# An antibody Fv against a Cellulosilyticum transposase

The surface this binder covers is made of helices and adjoining loops, with charged and polar side chains among aromatic and aliphatic ones. It belongs to an IS3/IS911 family transposase from Cellulosilyticum, possibly a single domain of that protein.

Target: MYNKYSEQMKEETAIYILESGKSITIASKELEINVNTACRWINKYKKKHGIISNENKPASSDEMQDKIKDLEKQLKARDREITHHKKQLENEQEKVEILKKSLLIFMEPHA

Starting Fv: VH: QVQLQQPGSELVRPGASVKLSCKASGYTDGPYFAHWVKQRPGQGLEWIGNIFSFDTQINYNEKFKRKATLTVDTSSNTAYMELSSLTSEDSAVYFCTVALGLYWGQGTSVTVSS VL: DVVMTQTPLSLPVSLGDQASISCRSSQSLDDSDGNAGLHWYLQKPGQSPKLLIYKVSNRVSGVPDRFSGSGSGTDFTLKISRVEAEDLGVYFCSQLINFIQTFGGGTKLEIK

Co-folded model of the target and the binder:
Amino acid sequence: MYNKYSEQMKEETAIYILESGKSITIASKELEINVNTACRWINKYKKKHGIISNENKPASSDEMQDKIKDLEKQLKARDREITHHKKQLENEQEKVEILKKSLLIFMEPHA
Amino acid sequence: QVQLQQPGSELVRPGASVKLSCKASGYTDGPYFAHWVKQRPGQGLEWIGNIFSFDTQINYNEKFKRKATLTVDTSSNTAYMELSSLTSEDSAVYFCTVALGLYWGQGTSVTVSS
Amino acid sequence: DVVMTQTPLSLPVSLGDQASISCRSSQSLDDSDGNAGLHWYLQKPGQSPKLLIYKVSNRVSGVPDRFSGSGSGTDFTLKISRVEAEDLGVYFCSQLINFIQTFGGGTKLEIK
Repeated sequence: MYNKYSEQMKEETAIYILESGKSITIASKELEINVNTACRWINKYKKKHGIISNENKPASSDEMQDKIKDLEKQLKARDREITHHKKQLENEQEKVEILKKSLLIFMEPHA
Repeated sequence: QVQLQQPGSELVRPGASVKLSCKASGYTDGPYFAHWVKQRPGQGLEWIGNIFSFDTQINYNEKFKRKATLTVDTSSNTAYMELSSLTSEDSAVYFCTVALGLYWGQGTSVTVSS
Repeated sequence: DVVMTQTPLSLPVSLGDQASISCRSSQSLDDSDGNAGLHWYLQKPGQSPKLLIYKVSNRVSGVPDRFSGSGSGTDFTLKISRVEAEDLGVYFCSQLINFIQTFGGGTKLEIK
């Protein structure tokens, strides 16, 4: 039940940001959504609809590819550490935001 | 898999109104985020406006603000555009499109004829 | 109001040639993240338009790599490295800023 509303809200949010013509940073701030979370929802939507190829190979030089891979590895390691600590801290703060977003979903027209 | 179904043609009289439909199938519970585009024979594309059901946002090209009215019916997964006070200048093909223009309807040919 | 200007209006080519289509906007399309809301569409005869490239240079899945987009600010280019018969039609650029979309006038790619 709640999972269906969450997935639909994620997809509608991704479409809204993508179609807004605004930067992801500005649009996510206006919606009070973490920019990394917004990026994940947008990429999921793009892949679902075939806007992004499932191929992982960028069209950049070998030098650029090596730099990207190294940076991605570093980011992944830091994201794991940050995600762990952030989750503990955010549990209390997100109670209000989850209620706020849940209220928005319940107030949307339900055909 | 996504399909946007539009009627093929509409024949209407000057001064009347017409309501065009765009029914989605295979797209996540309907065309919540639809754009409408006008194309006169042998001419380019004119963006009319869009409708976003996320926060009930509707945006119009200023040129079409008094001509077009956009609505959506989420229960039937159908977007609508009503064109009012029709003249011969409104004779064109009207497309609906979603997902940044990844999916397009086949277009409805509107002919305004006395 | 953003005005989009495409050149040329008609681009006759031989199969296998490189084609280059220009799109110019009346104001910068760059956003604060360094991206631009500039998209390219192809309309083949008798068909609806189709998205080819979004946000300047990102090819839609299934679009051949002979299509490439580039540019920033007010000047954008679509290149086709080796034109094939299936590439013929009318190419449109568009901008999308703050939910408002504007199309360029179109460039017809046709055989000499």

Structures and outcomes alike are computed, with no assay behind them. Each trial makes one substitution in the incumbent, the best design so far. Binder residues are marked VH or VL and numbered sequentially along each chain; unmarked residues are the target's.

## VL D33H

The starting Fv has no reliable pose, so VL Asp33, in CDR-L1, has no known partners. Is histidine here predicted to strengthen or weaken the complex?

It weakens it. The pose remains uncertain, leaving no contacts to explain why, and the starting design stays.

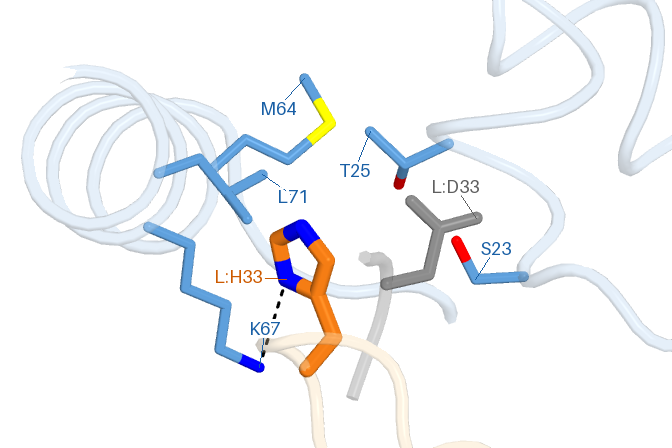
VL D33H near Ser23, Thr25 and Lys67, with the old binder overlaid on the new pose, the old side chain gray, the new one orange and target residues blue. These views use one predicted model apiece and draw its polar contacts as dashes; the text goes by what most predictions agree on, which may be fewer bonds.

## VL S57Y

VL Ser57, in CDR-L2, likewise has no assignable contacts. Would you expect tyrosine to improve on the incumbent?

Yes, the predicted improvement is large, and S57Y is carried forward. A pose emerges in which the tyrosine rests against Lys67 and Asp70 and hydrogen-bonds to Asp70. Its longer reach may help this unsettled design find a position.

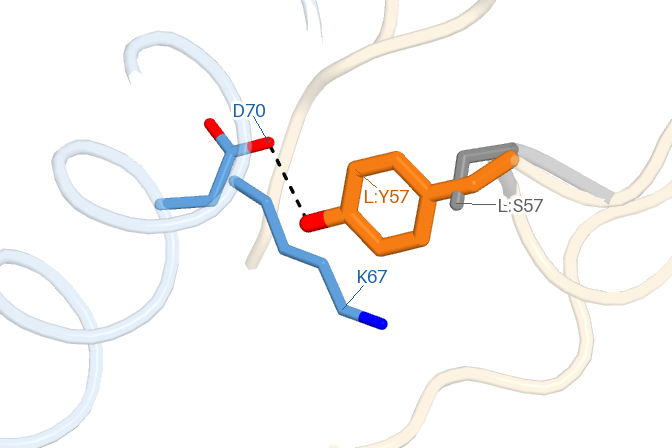
VL S57Y with Lys67 and Asp70, the old binder overlaid on the new pose.

## VL S61T

VL Ser61, in CDR-L2, lies against Gly50, their backbones hydrogen-bonded. Is the threonine variant a stronger or weaker binder in the model?

Neither, and the incumbent stays. Threonine keeps those contacts and adds a side-chain bond to the Gly50 backbone. The shared backbone pairing probably matters more than the side chain.

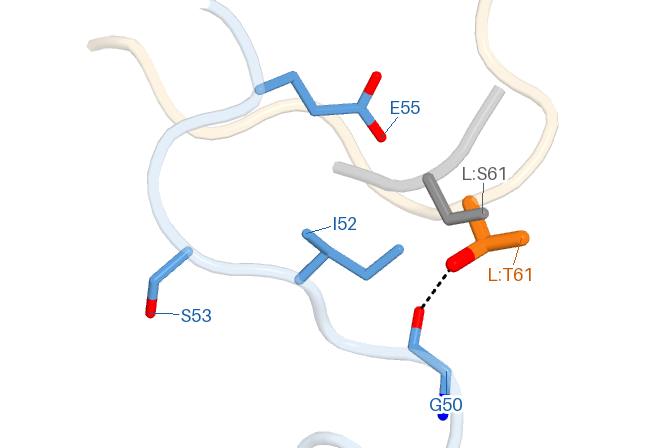
VL S61T with Gly50, Ile52 and Ser53.

## VL F99G

VL Phe99, in CDR-L3, nestles against Tyr16, Glu19 and Ser20 and pairs its backbone with Ser20. Does glycine strengthen or weaken the modelled complex?

It weakens it greatly, and no reliable pose remains. Removing the ring probably strips away packing while making the loop more flexible.

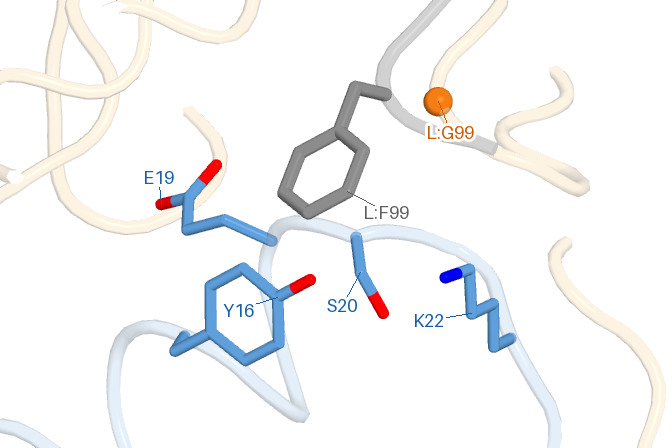
VL F99G with Tyr16, Glu19 and Ser20.

## VL I97V

VL Ile97, in CDR-L3, only grazes Ser20 and Gly21. Is valine predicted to be an improvement?

No, it is roughly equal and is not kept. Valine grazes the same residues, while VH Phe33 gains contact with Ile15. The missing carbon apparently contributes little.

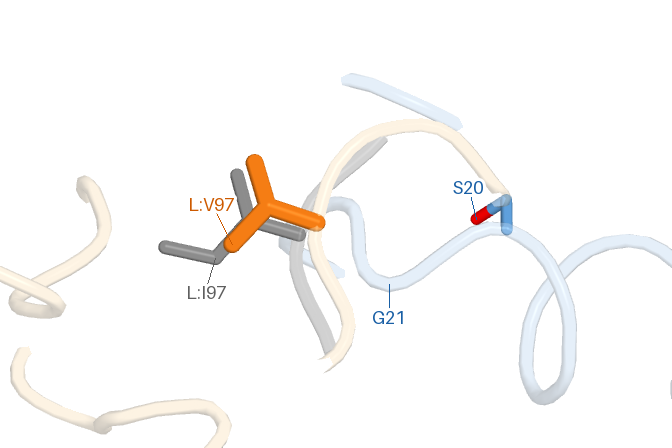
VL I97V with Ser20 and Gly21.

## VL D33S

In the incumbent, VL Asp33 sits against Ser23 and hydrogen-bonds to the backbones of Ile24 and Thr25 and to the Thr25 side chain. Should serine give a stronger or weaker binder?

Weaker, by prediction. Serine merely brushes Ser23 and Thr25, and the bonds disappear. A carboxylate suits backbone NH groups near the start of a helix, which may be why neither serine nor histidine replaces it well.

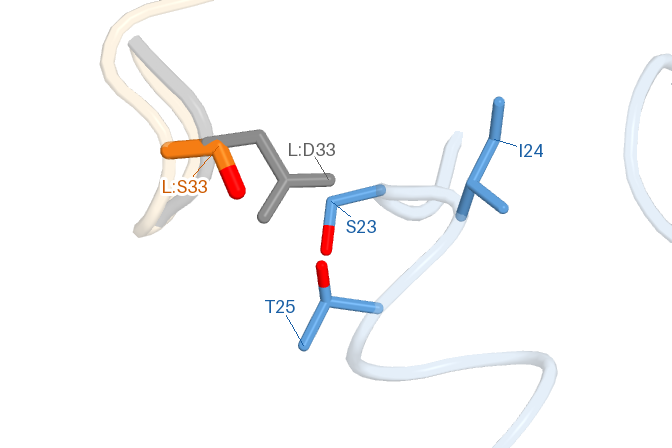
VL D33S with Ser23, Ile24 and Thr25.

## VL F99N

Asparagine offers a polar amide where VL Phe99 meets Tyr16, Glu19 and Ser20. Does that strengthen or weaken the computed complex?

It weakens it sharply, and the pose becomes uncertain. A small amide is probably a poor stand-in for a broad nonpolar ring.

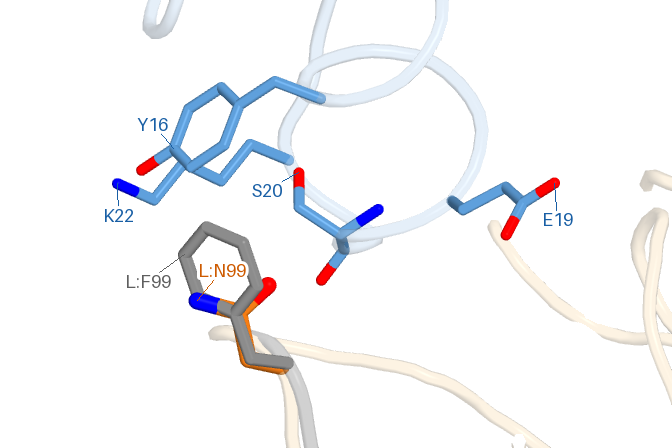
VL F99N with Tyr16, Glu19 and Ser20.

## VH L100Y

VH Leu100, in CDR-H3, contacts Leu18 and Glu19, and its backbone hydrogen-bonds to Glu19. Would you expect tyrosine to be an improvement?

No, it is a large predicted step backward, with no dependable pose. The longer, rigid side chain may not fit where leucine does.

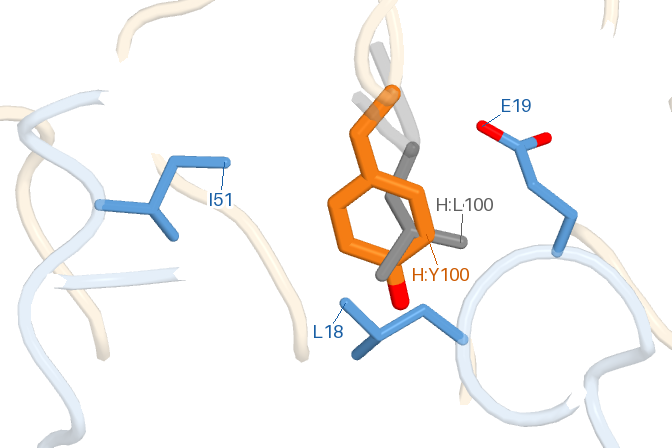
VH L100Y with Leu18, Glu19 and Ile51.

## VL F99V

Valine keeps VL Phe99's nonpolar character at Tyr16, Glu19 and Ser20, in a smaller, branched form. Is the predicted binding stronger or weaker?

Much weaker, and the model cannot place the Fv with confidence. Hydrophobicity alone seems insufficient without the ring's size and shape.

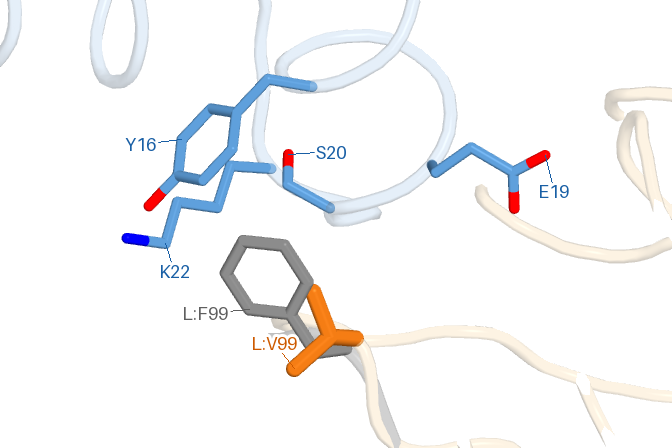
VL F99V with Tyr16, Glu19 and Ser20, the variant overlaid on the earlier design's pose.

## VL D31G

VL Asp31, in CDR-L1, leans on Ser23, and its backbone hydrogen-bonds to Arg78. Does glycine strengthen or weaken the modelled complex?

It weakens it severely, leaving no settled pose. Glycine removes the side-chain contact and may loosen the loop that presents VL Asp33.

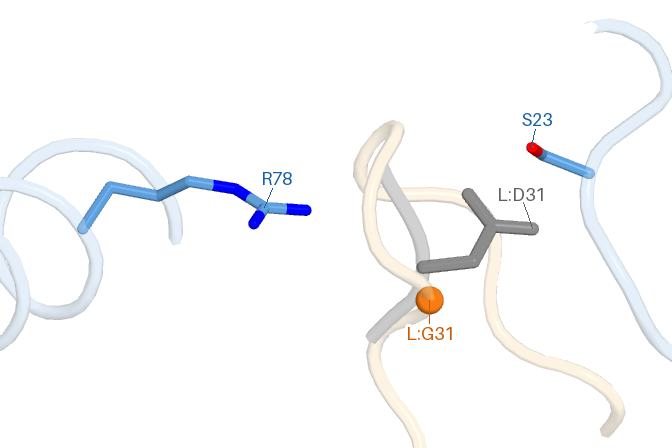
VL D31G with Ser23 and Arg78.

## VH L100K

Lysine brings a positive charge to where VH Leu100 meets Leu18 and Glu19. Is that a predicted improvement?

No, a step backward. Lysine hydrogen-bonds to the Leu18 backbone but forms no salt bridge with Glu19, and leucine's packing and backbone bond are lost. As with tyrosine, a compact nonpolar side chain seems the better fit.

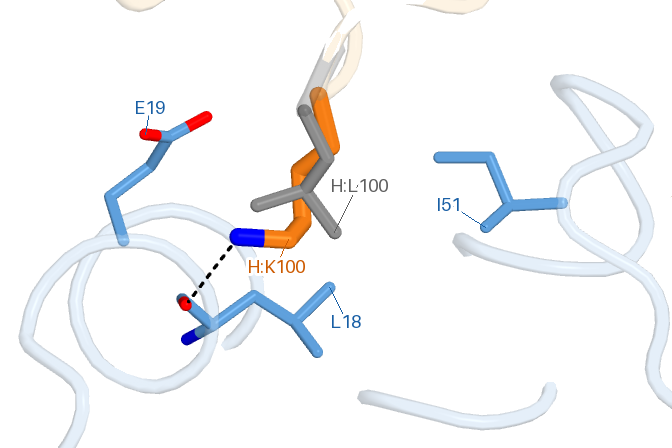
VH L100K with Leu18, Glu19 and Ile51.

## VL N58D

VL Asn58, in CDR-L2, makes no consistent contact with the target. Is the aspartate variant expected to bind more strongly or more weakly?

More strongly, so N58D joins S57Y in the incumbent. Aspartate only skims Ile51, which hardly explains the gain. Attraction to the target's lysines is one possibility.

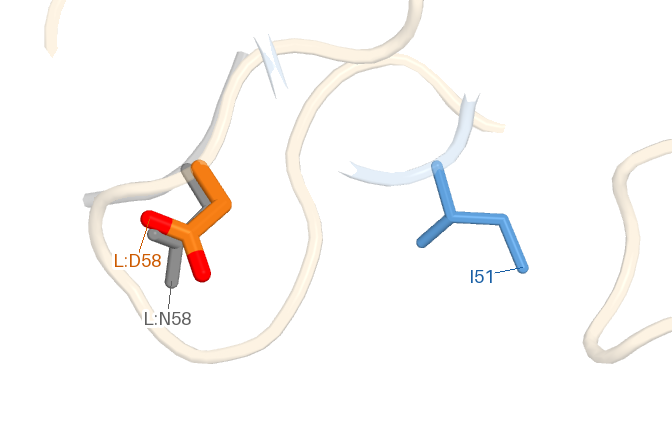
VL N58D with Ile51.

## VL Y57S

VL Tyr57 rests against Lys67 and Asp70, hydrogen-bonding to the latter. Does restoring serine strengthen or weaken the predicted complex?

It does neither, and tyrosine stays. The serine backbone bonds to Lys57, VL Ser68 meets Glu63, and VL Lys79 forms a salt bridge with Asp66, while CDR-L1 loses contacts with Gln74 and Arg78. With VL Asp58 present, the tyrosine seems dispensable, so a substitution's value can depend on its background.

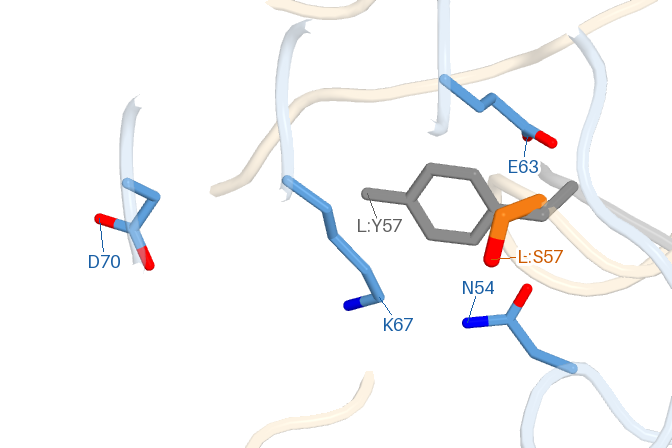
VL Y57S with Asn54, Glu63, Lys67 and Asp70.

## VL D58Y

VL Asp58 has only its light touch on Ile51. Would you expect tyrosine to improve on it?

No, the prediction is a step backward. Tyrosine hydrogen-bonds to Lys67, but the bonds from VL Asp31 to Arg78 and from VL Ser72 to Asp70 vanish. Since aspartate also beats asparagine, negative charge may be what counts here.

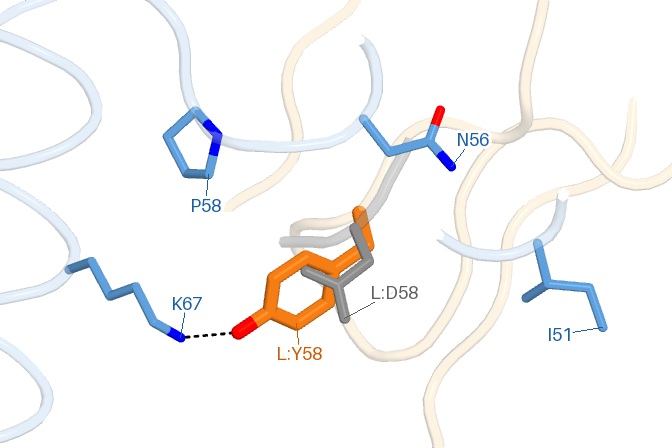
VL D58Y with Ile51, Asn56, Pro58 and Lys67.

## VH L102F

VH Leu102, in CDR-H3, lies against His49. Is the phenylalanine variant a stronger or weaker binder in the model?

Neither, so leucine stays. The ring reaches His49, Gly50 and Ile51, while VH Phe52 gains Ile15 and VL Val60 gains Ile51. The site seems to tolerate extra bulk without rewarding it.

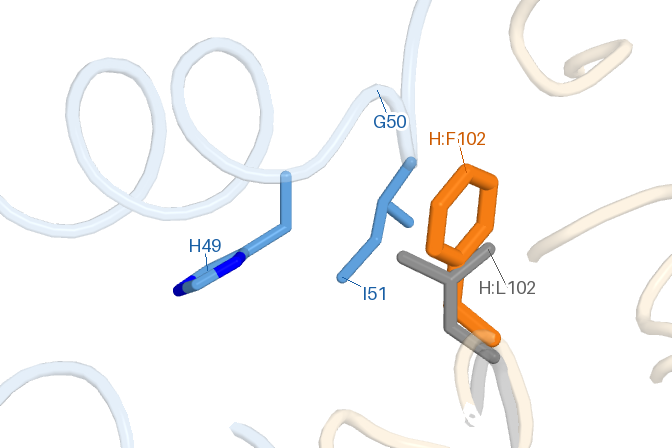
VH L102F with His49, Gly50 and Ile51.

## VL L96N

VL Leu96, in CDR-L3, presses against Glu19 and Gly21. Does asparagine strengthen or weaken the computed complex?

It strengthens it, and L96N is carried forward. The amide hydrogen-bonds to the Leu18 backbone. VH Tyr27 now meets Ile15 and Tyr45, and VH Thr28 bonds to Glu11. In exchange, VH Phe54 leaves Glu12, and VH Leu100 loses its Leu18 contact and its backbone bond to Glu19. The gain may come from satisfying a backbone carbonyl, from reseating VH, or from both.

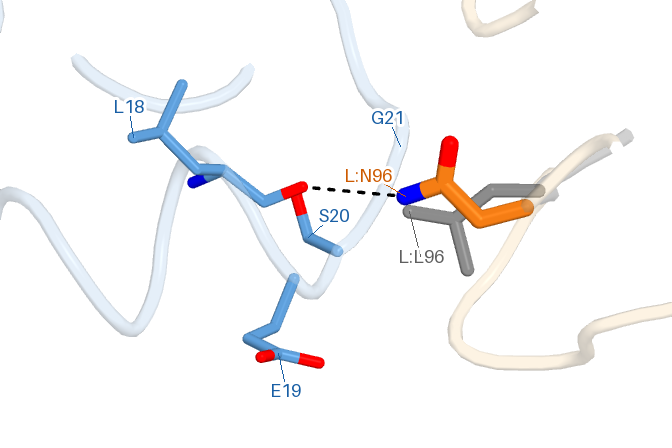
VL L96N with Leu18, Glu19, Ser20 and Gly21.

## VL F99R

VL Phe99 still covers Tyr16, Glu19 and Ser20. Is arginine, large and positively charged, predicted to be an improvement?

No, it is a major step backward. Arginine keeps the Tyr16 and Ser20 contacts, including the backbone pairing, but loses Glu19. VH Tyr27 and VH Thr28 give up their new contacts, while VH Phe33 meets Ile15 and VH Phe52 and VH Phe54 meet Glu12. Together, the substitutions here suggest a need for a broad, uncharged ring.

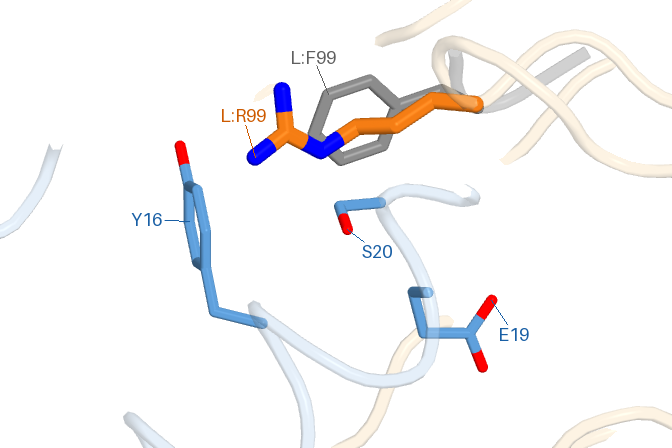
VL F99R with Tyr16, Glu19 and Ser20.

## VH A99V

VH Ala99, in CDR-H3, makes glancing contact with Glu19 and Tyr45. Should valine make a stronger or weaker binder?

Weaker, by prediction. Valine packs against Tyr45 and His49, VH Pro31 and VH Phe33 reach Ile15, and VH Leu100 regains Leu18. However, VH Tyr27 loses Ile15 and Tyr45, and VH Thr28 loses Glu11. The added bulk may push VH out of a better arrangement.

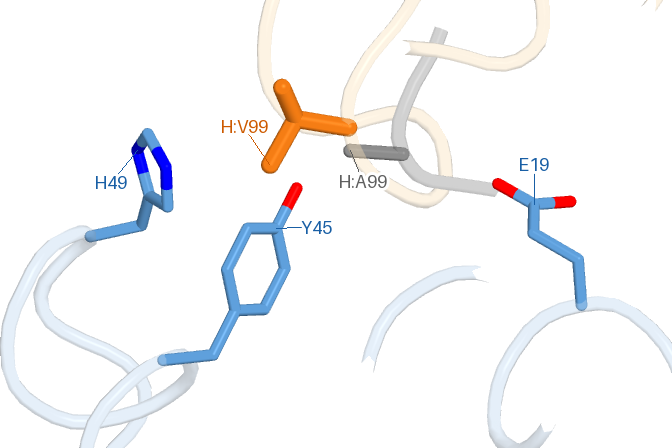
VH A99V with Glu19, Tyr45 and His49.

## What this target wants from a binder

The best design carries VL S57Y, N58D and L96N. It is predicted to bind far better than the start, with a confidently modelled interface.

Final Fv: VH: QVQLQQPGSELVRPGASVKLSCKASGYTDGPYFAHWVKQRPGQGLEWIGNIFSFDTQINYNEKFKRKATLTVDTSSNTAYMELSSLTSEDSAVYFCTVALGLYWGQGTSVTVSS VL: DVVMTQTPLSLPVSLGDQASISCRSSQSLDDSDGNAGLHWYLQKPGQSPKLLIYKVYDRVSGVPDRFSGSGSGTDFTLKISRVEAEDLGVYFCSQNINFIQTFGGGTKLEIK

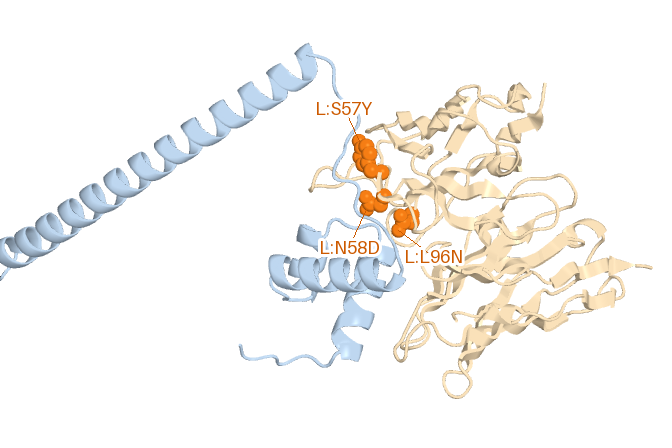
The final complex, with the target pale blue, the binder pale orange and the side chains that differ from the start as orange spheres.

Along the target's stretch from Tyr16 to Thr25, the predictions favor phenylalanine at VL 99, asparagine at VL 96 for the Leu18 backbone, and aspartates at VL 31 and 33 beside Ser23. In CDR-H3 they favor leucine at VH 100 and a small alanine at VH 99. VH Tyr27, VH Thr28, VH His35 and VH Tyr103 hydrogen-bond to Tyr45, Glu11, Glu19 and His49 respectively, though no trial varies them.

In CDR-L2, the predictions favor aspartate at VL 58, which in the final model forms a salt bridge with Lys46 and bonds to the Asn54 backbone. VL Tyr57 now lies against Lys57 and Pro58; it helps greatly at first, but serine does about as well once VL Asp58 is present. VL 61, VL 97 and VH 102 tolerate the conservative substitutions tried.

The predictions argue against removing the VL 99 ring or the CDR-L1 carboxylates, adding bulk at VH 99 or 100, and placing a positive charge at VL 99 or VH 100 just because Glu19 is near. They also caution against judging a substitution by its new contacts alone, since those can come at the cost of others across the interface.